The target is a nuclear transport factor 2 family protein from Bacteroidota.

Target sequence: MKQLVFILSLLLSLSLHSQTENDKKEIKSIIKTIAEGWKERDVAKTTKHYDDKVDWTNAFGDRMQSKADLKTLLTEIYSLDFVMKGKSESQYKDINFLTPEIAIVRSKTVVKGQEWGDGTAMKDRHNHHLMVFQKKDKEWKVISHLISQAWIKK

Starting binder sequence: MTPRELARKLAEEFEEEAREVLREAGGRLTEEVLRKAREIMRRKLERYDASGIDDEEDYFNLVFYMALAAYRLGLLEAFKEFLKEYRSR

Modelled complex:
Amino acid sequence: MKQLVFILSLLLSLSLHSQTENDKKEIKSIIKTIAEGWKERDVAKTTKHYDDKVDWTNAFGDRMQSKADLKTLLTEIYSLDFVMKGKSESQYKDINFLTPEIAIVRSKTVVKGQEWGDGTAMKDRHNHHLMVFQKKDKEWKVISHLISQAWIKK
Amino acid sequence: MTPRELARKLAEEFEEEAREVLREAGGRLTEEVLRKAREIMRRKLERYDASGIDDEEDYFNLVFYMALAAYRLGLLEAFKEFLKEYRSR
């Protein structure tokens, strides 16, 4: 009796660990796809894994409450060189599962090497991200994404 | 009024006023339209500067909203050129 319960508990733990690792890989792949979409200025790629009713907020508090509205805004943003130029570097990605189907991601990116419209150098832009992922029909989707921008301070 | 509210107000005013200038010219992007649009841009930037806001992050927000407005009007290149000249004063 005790040995069987122990073996079954161990097998269940190993199965749950494998599922969690697969989910982490999928979420990381989605985050990478979003970043690639920004770099390529490809709206369809950026929004591929956003939920149709995503709640999205830019660094300045402008809120989009659908993927369609987000696509319209990103089309405009992707035309702005002072926003889109430079290199974005990931500093961390912390994935925390609240349930097997809901994950909270905290991450930080730094955009370096940007210029104002007159060619003068822009300070590094530090972007903190809060993303909520939900697994729907066995696919992970971003259902909420908030971006907070900070400049380096002493 | 917060710096964000001011930036949005100035960008909305720019878009409305510049759209009227374009409408009066039959939608044509003539030298006169460009001259008038740059004067509108200047007045908005001068009002922003007069507000006393000096935070670079807040300035990014203003330029962002102004650039979006300019993009929607077909004036983005004019805005980039204006901003280069304005900041070099």

All structures and binding effects described here are predicted by computation; none has been measured in a laboratory.

## Mutant 1: F60Q and R87F

Together, F60Q and R87F are predicted to weaken binding. The binder's F60, on helix 3, nestles among the target's F60, F82, W116, M122, R125 and W151, while R87, on helix 4, forms a salt bridge with target D118. The mutant cannot be placed reliably, and either mutation could be responsible.

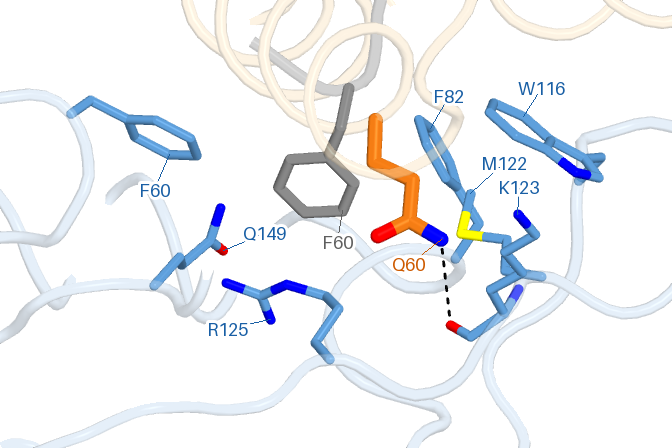
F60Q near target F60, F82 and W116, with the old side chain gray, the new one orange and target residues blue. The close-ups each come from a single predicted structure, whose polar contacts are dashed; a bond that most other predictions lack is treated as absent in the text.

## Mutant 2: F64K

F64K is expected to be a much weaker binder. The original ring, on helix 3, rests against the target's F60, I77, L80 and V83. The mutant's position is uncertain, but burying a charge in such a greasy patch is probably costly.

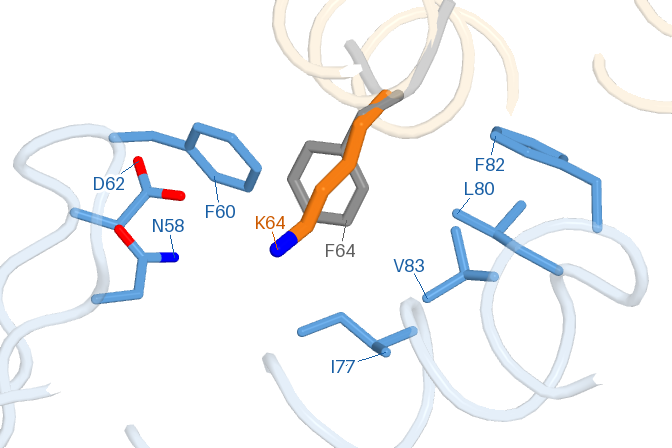
F64K with target F60, I77, L80 and V83.

## Mutant 3: E12R

Predicted binding is essentially unchanged by E12R. Neither side chain at this helix 1 position touches the target consistently, which may be why reversing the charge matters little. The parent sequence stays.

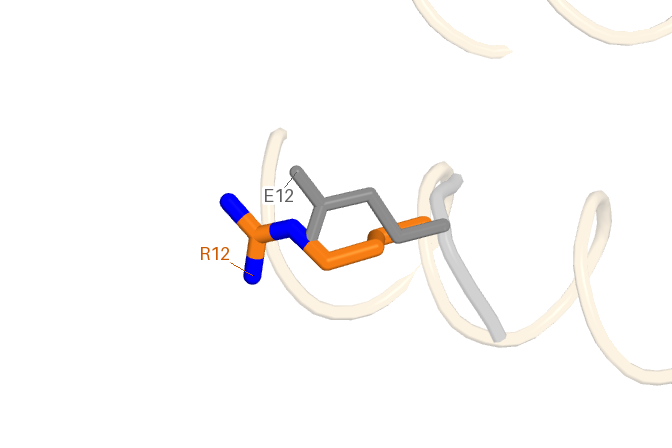
E12R, with no target residue near enough to draw.

## Mutant 4: F60E

F60E is predicted to impair binding. No dependable binding arrangement emerges, but the likely problem is that a carboxylate replaces the ring in a largely aromatic target pocket.

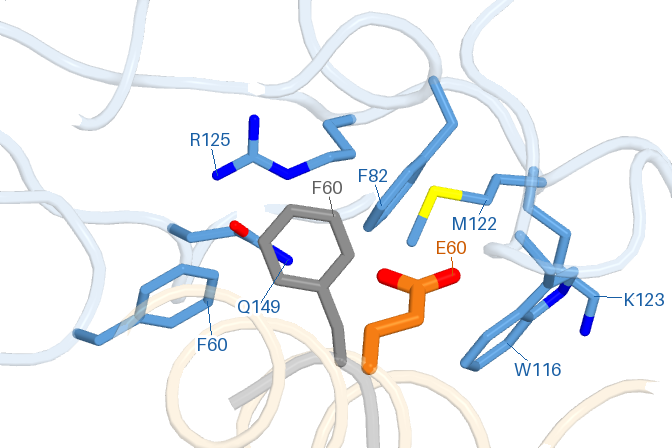
F60E among target F60, F82, W116, M122 and R125.

## Mutant 5: E56P

With E56P, the design is expected to be a weaker binder. E56, early in helix 3, lies against the target's W116, K123 and W151 and forms a salt bridge with K123. Proline cannot supply that charge and may strain the backbone, though the mutant's placement is too uncertain to confirm either explanation.

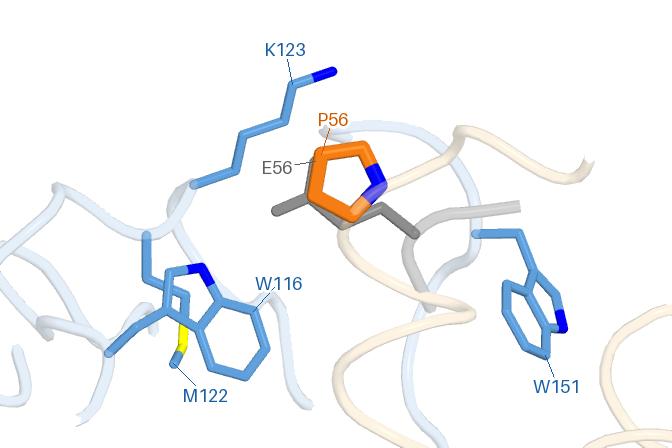
E56P beside target W116, K123 and W151.

## Mutant 6: Y59L and Y71M

Combining Y59L and Y71M is predicted to weaken binding. Both tyrosines sit on helix 3, Y59 against target W116 and Y71 against target E76 and S79. With no trustworthy model of the new complex, the loss cannot be assigned to either mutation.

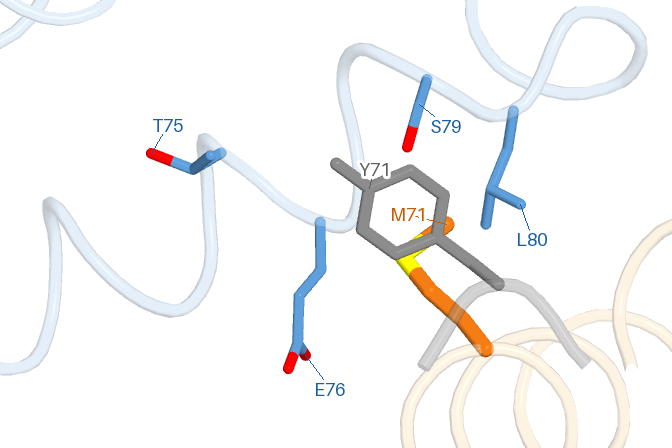
Y71M near target E76, S79 and L80.

## Mutant 7: Y59F and Y65R

Y59F with Y65R is predicted to strengthen binding greatly, and this becomes the parent sequence. F59 keeps the contact with target W116. On the same helix, Y65 touches and hydrogen-bonds to target D62, whereas R65 forms a salt bridge with it and hydrogen-bonds to the backbone of target F60.

Elsewhere, binder R4 gains a hydrogen bond to the target's A59 backbone, E56 gains one to target W116, and L68 reaches target I77. Arginine is a natural partner for aspartate, but the paired mutations leave its share of the gain unresolved.

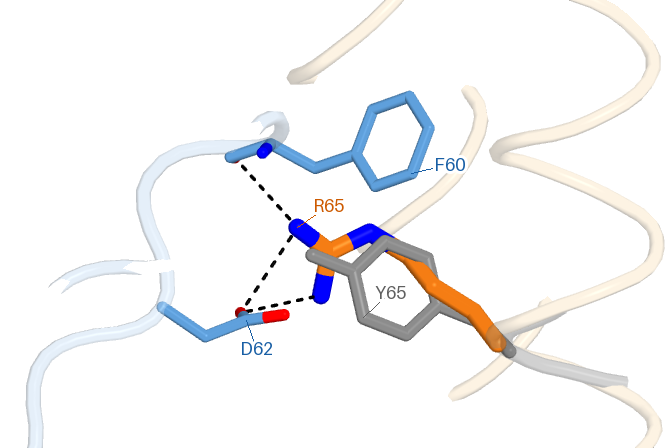
Y65R with target F60 and D62.

## Mutant 8: Y71E

Y71E makes no appreciable difference to predicted binding and is not kept. Glutamate still touches target E76 and hydrogen-bonds to target S79, so the ring seems dispensable here.

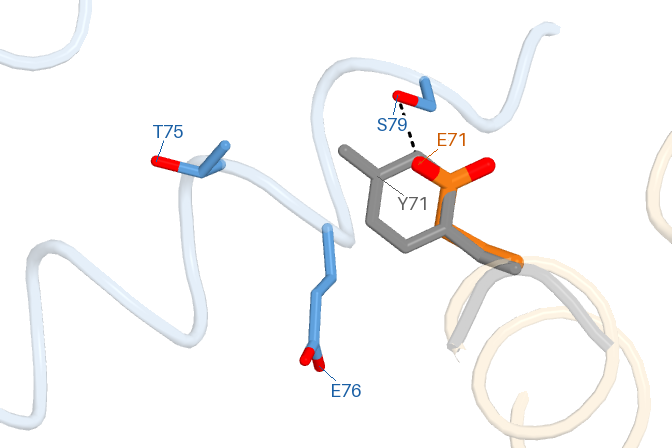
Y71E beside target T75, E76 and S79.

## Mutant 9: F60L

F60L is expected to be a weaker binder. Leucine keeps the target's F60, W116, M122 and R125 within reach but loses F82 and W151. Binder E56 also loses its hydrogen bond to the target's K123 backbone. Despite new helix 4 contacts, a smaller hydrophobic side chain appears to fill this pocket less well.

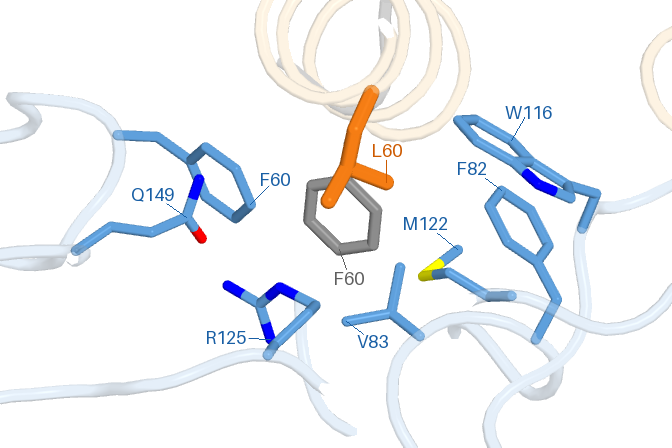
F60L among target F60, F82, W116 and M122.

## Mutant 10: A67G

A67G is predicted to improve binding substantially and joins the parent sequence. Alanine, on helix 3, touches target L80 and F82, while glycine only grazes L80. Binder K80 picks up a salt bridge with target D81, but V63 loses target W116 and L76 loses target L80. These contacts do not readily explain so large a gain; removing the methyl group may let the helix settle more comfortably.

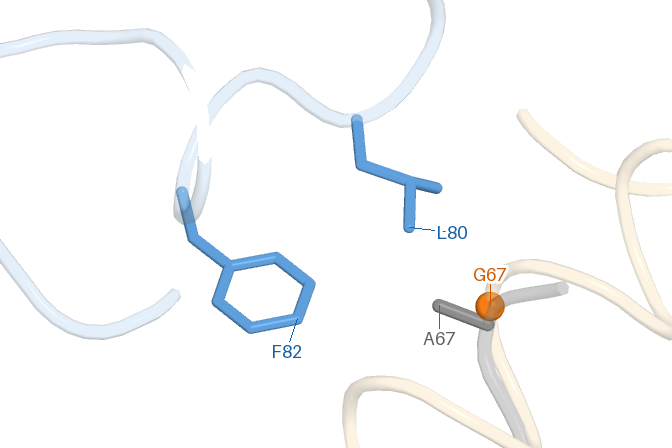
A67G next to target L80 and F82.

## Mutant 11: F60E

In the new parent sequence, F60E is predicted to weaken binding severely. Glutamate still meets the target's F60, W116 and M122 but gives up F82, V83, R125 and W151. Binder E56 also loses its hydrogen bond and packing with target W116. Since leucine also falls short, the pocket seems to need aromatic bulk as well as hydrophobicity.

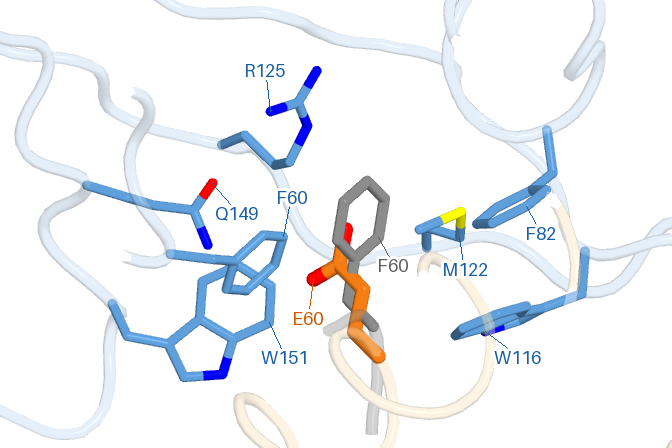
F60E with target F60, F82, W116, M122 and W151.

## Mutant 12: K84T

K84T is expected to bind about as well as the parent sequence, which is retained. Both side chains at this helix 4 position merely brush target G117 and D118, so there is probably little to lose.

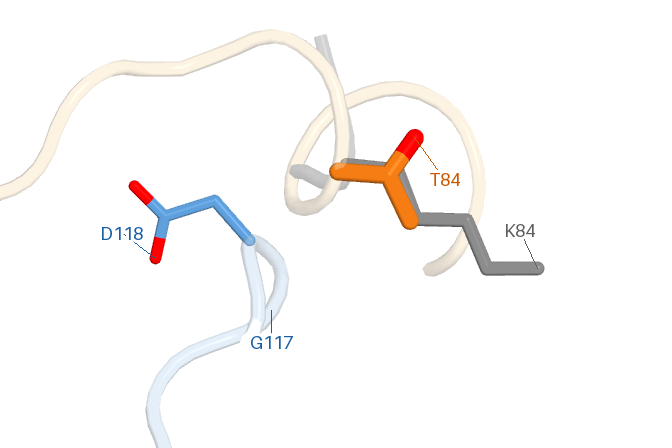
K84T near target G117 and D118.

## Mutant 13: K80I

The K80I mutation is predicted to impair binding. On helix 4, it trades a salt bridge with target D81 for a hydrophobic contact with target F82. Binder E57 and L76 also gain contacts, but these apparently do not compensate for the lost charge pairing.

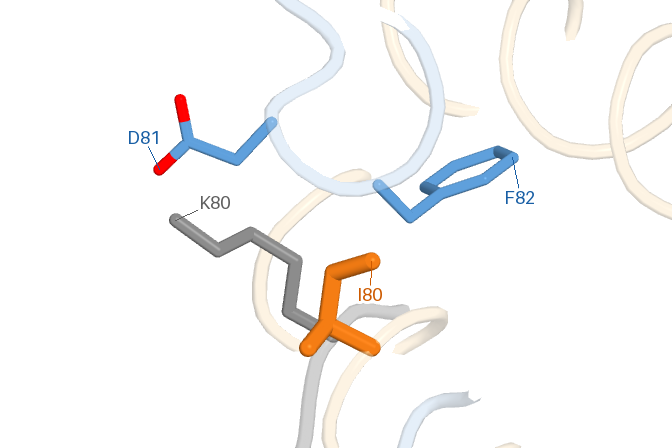
K80I beside target D81 and F82.

## Mutant 14: F59Y

Restoring tyrosine with F59Y is predicted to strengthen binding, and the mutation is carried forward. Y59 touches target W116 more lightly than F59 does, and binder K80 loses its salt bridge. However, binder F79 now meets target L80 and F82, and binder L83 meets F82.

The benefit may therefore come indirectly, through helix 4 packing. The result also suggests that Y65R drives the gain in mutant 7, although the surrounding sequence now differs.

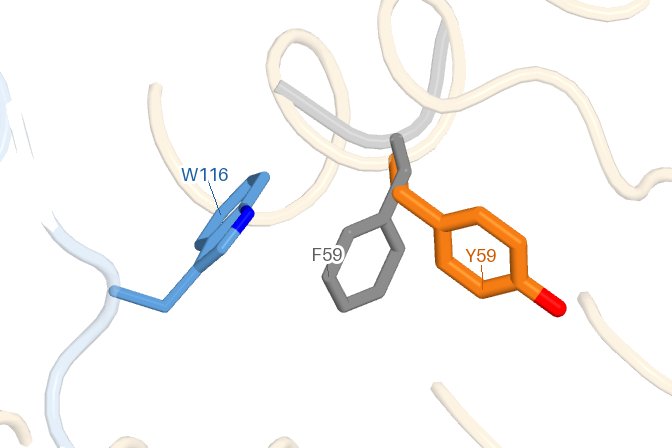
F59Y next to target W116.

## Mutant 15: V63E

V63E is expected to be a weaker binder. Valine, on helix 3, contacts target F82, whereas glutamate lies against target W116 and hydrogen-bonds to the target's G117 backbone. Binder E56 meanwhile loses its hydrogen bonds to target W116 and K123. New hydrogen bonds from binder E57 and Y71 seem insufficient to offset these losses.

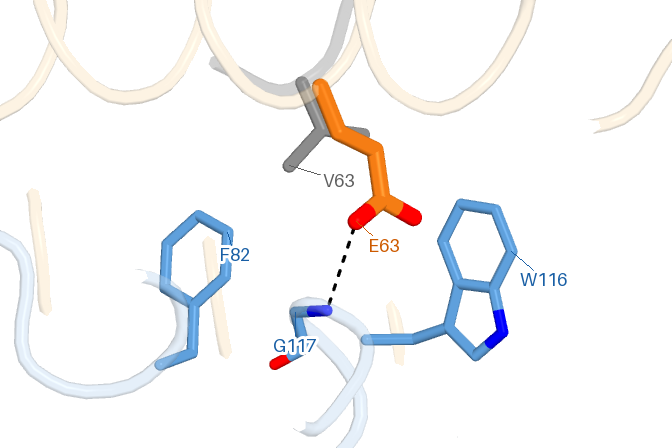
V63E with target F82, W116 and G117.

## Mutant 16: L45F and G67Y

Introducing L45F and G67Y is predicted to weaken binding. Position 45, on helix 2, makes no lasting target contact before or after. Y67 reaches target L80 and F82, but binder F64 loses L80 and L68 loses target I77. Tyrosine may wedge the surfaces apart, consistent with glycine outperforming alanine, though L45F could also contribute.

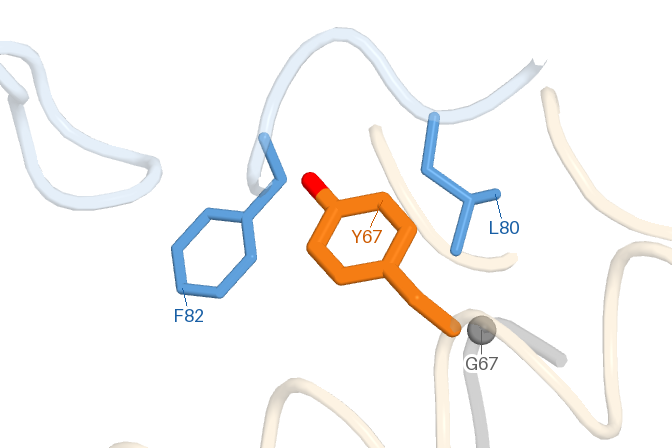
G67Y against target L80 and F82.

## Mutant 17: N61G and F79Y

N61G with F79Y is expected to be a far weaker binder. On helix 3, N61 rests against target F60, which glycine hardly reaches. On helix 4, Y79 keeps target L80 but loses F82, and binder E56 also loses its hydrogen bonds to target W116 and K123. A looser helix, a poorly placed hydroxyl or both could be responsible.

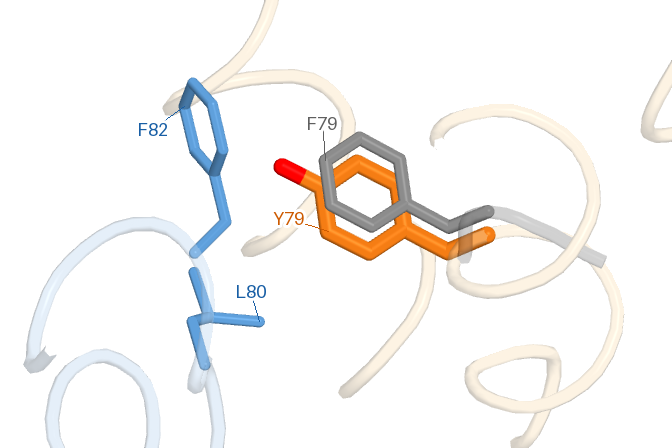
F79Y near target L80 and F82.

## The resulting design

The best design is mutant 14, which differs from the start only by Y65R and A67G and is predicted to bind much more strongly.

Final binder sequence: MTPRELARKLAEEFEEEAREVLREAGGRLTEEVLRKAREIMRRKLERYDASGIDDEEDYFNLVFRMGLAAYRLGLLEAFKEFLKEYRSR

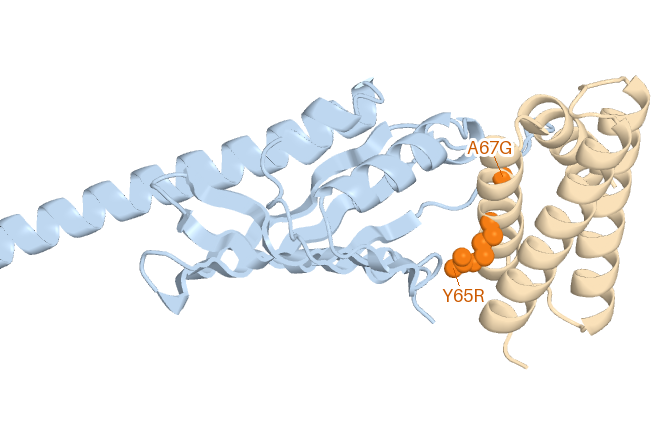
The final complex, with the target pale blue, the binder pale orange and side chains that differ from the start as orange spheres.

The predictions favor a hydrophobic center on binder helix 3. Position 60 does best with phenylalanine in the pocket around target F60, F82, W116 and W151, and F64 and L68 cover target I77 and L80. A small hydrophobic residue at 63 and glycine at 67 suit the surface around target L80 and F82, which binder F79 also contacts. Tyrosine is preferred at 59.

Around that center, the predictions favor complementary charges: binder E56 with target K123, R8 and R65 with target D62, and R72 with target E76. Binder positions 12, 71 and 84 tolerate the single mutations tried. The changes to avoid are charges at 60, 63 or 64, leucine at 60, proline at 56 and isoleucine at 80. Bulk at 67 and the N61G and F79Y pair also look unfavorable, though that evidence comes from double mutants.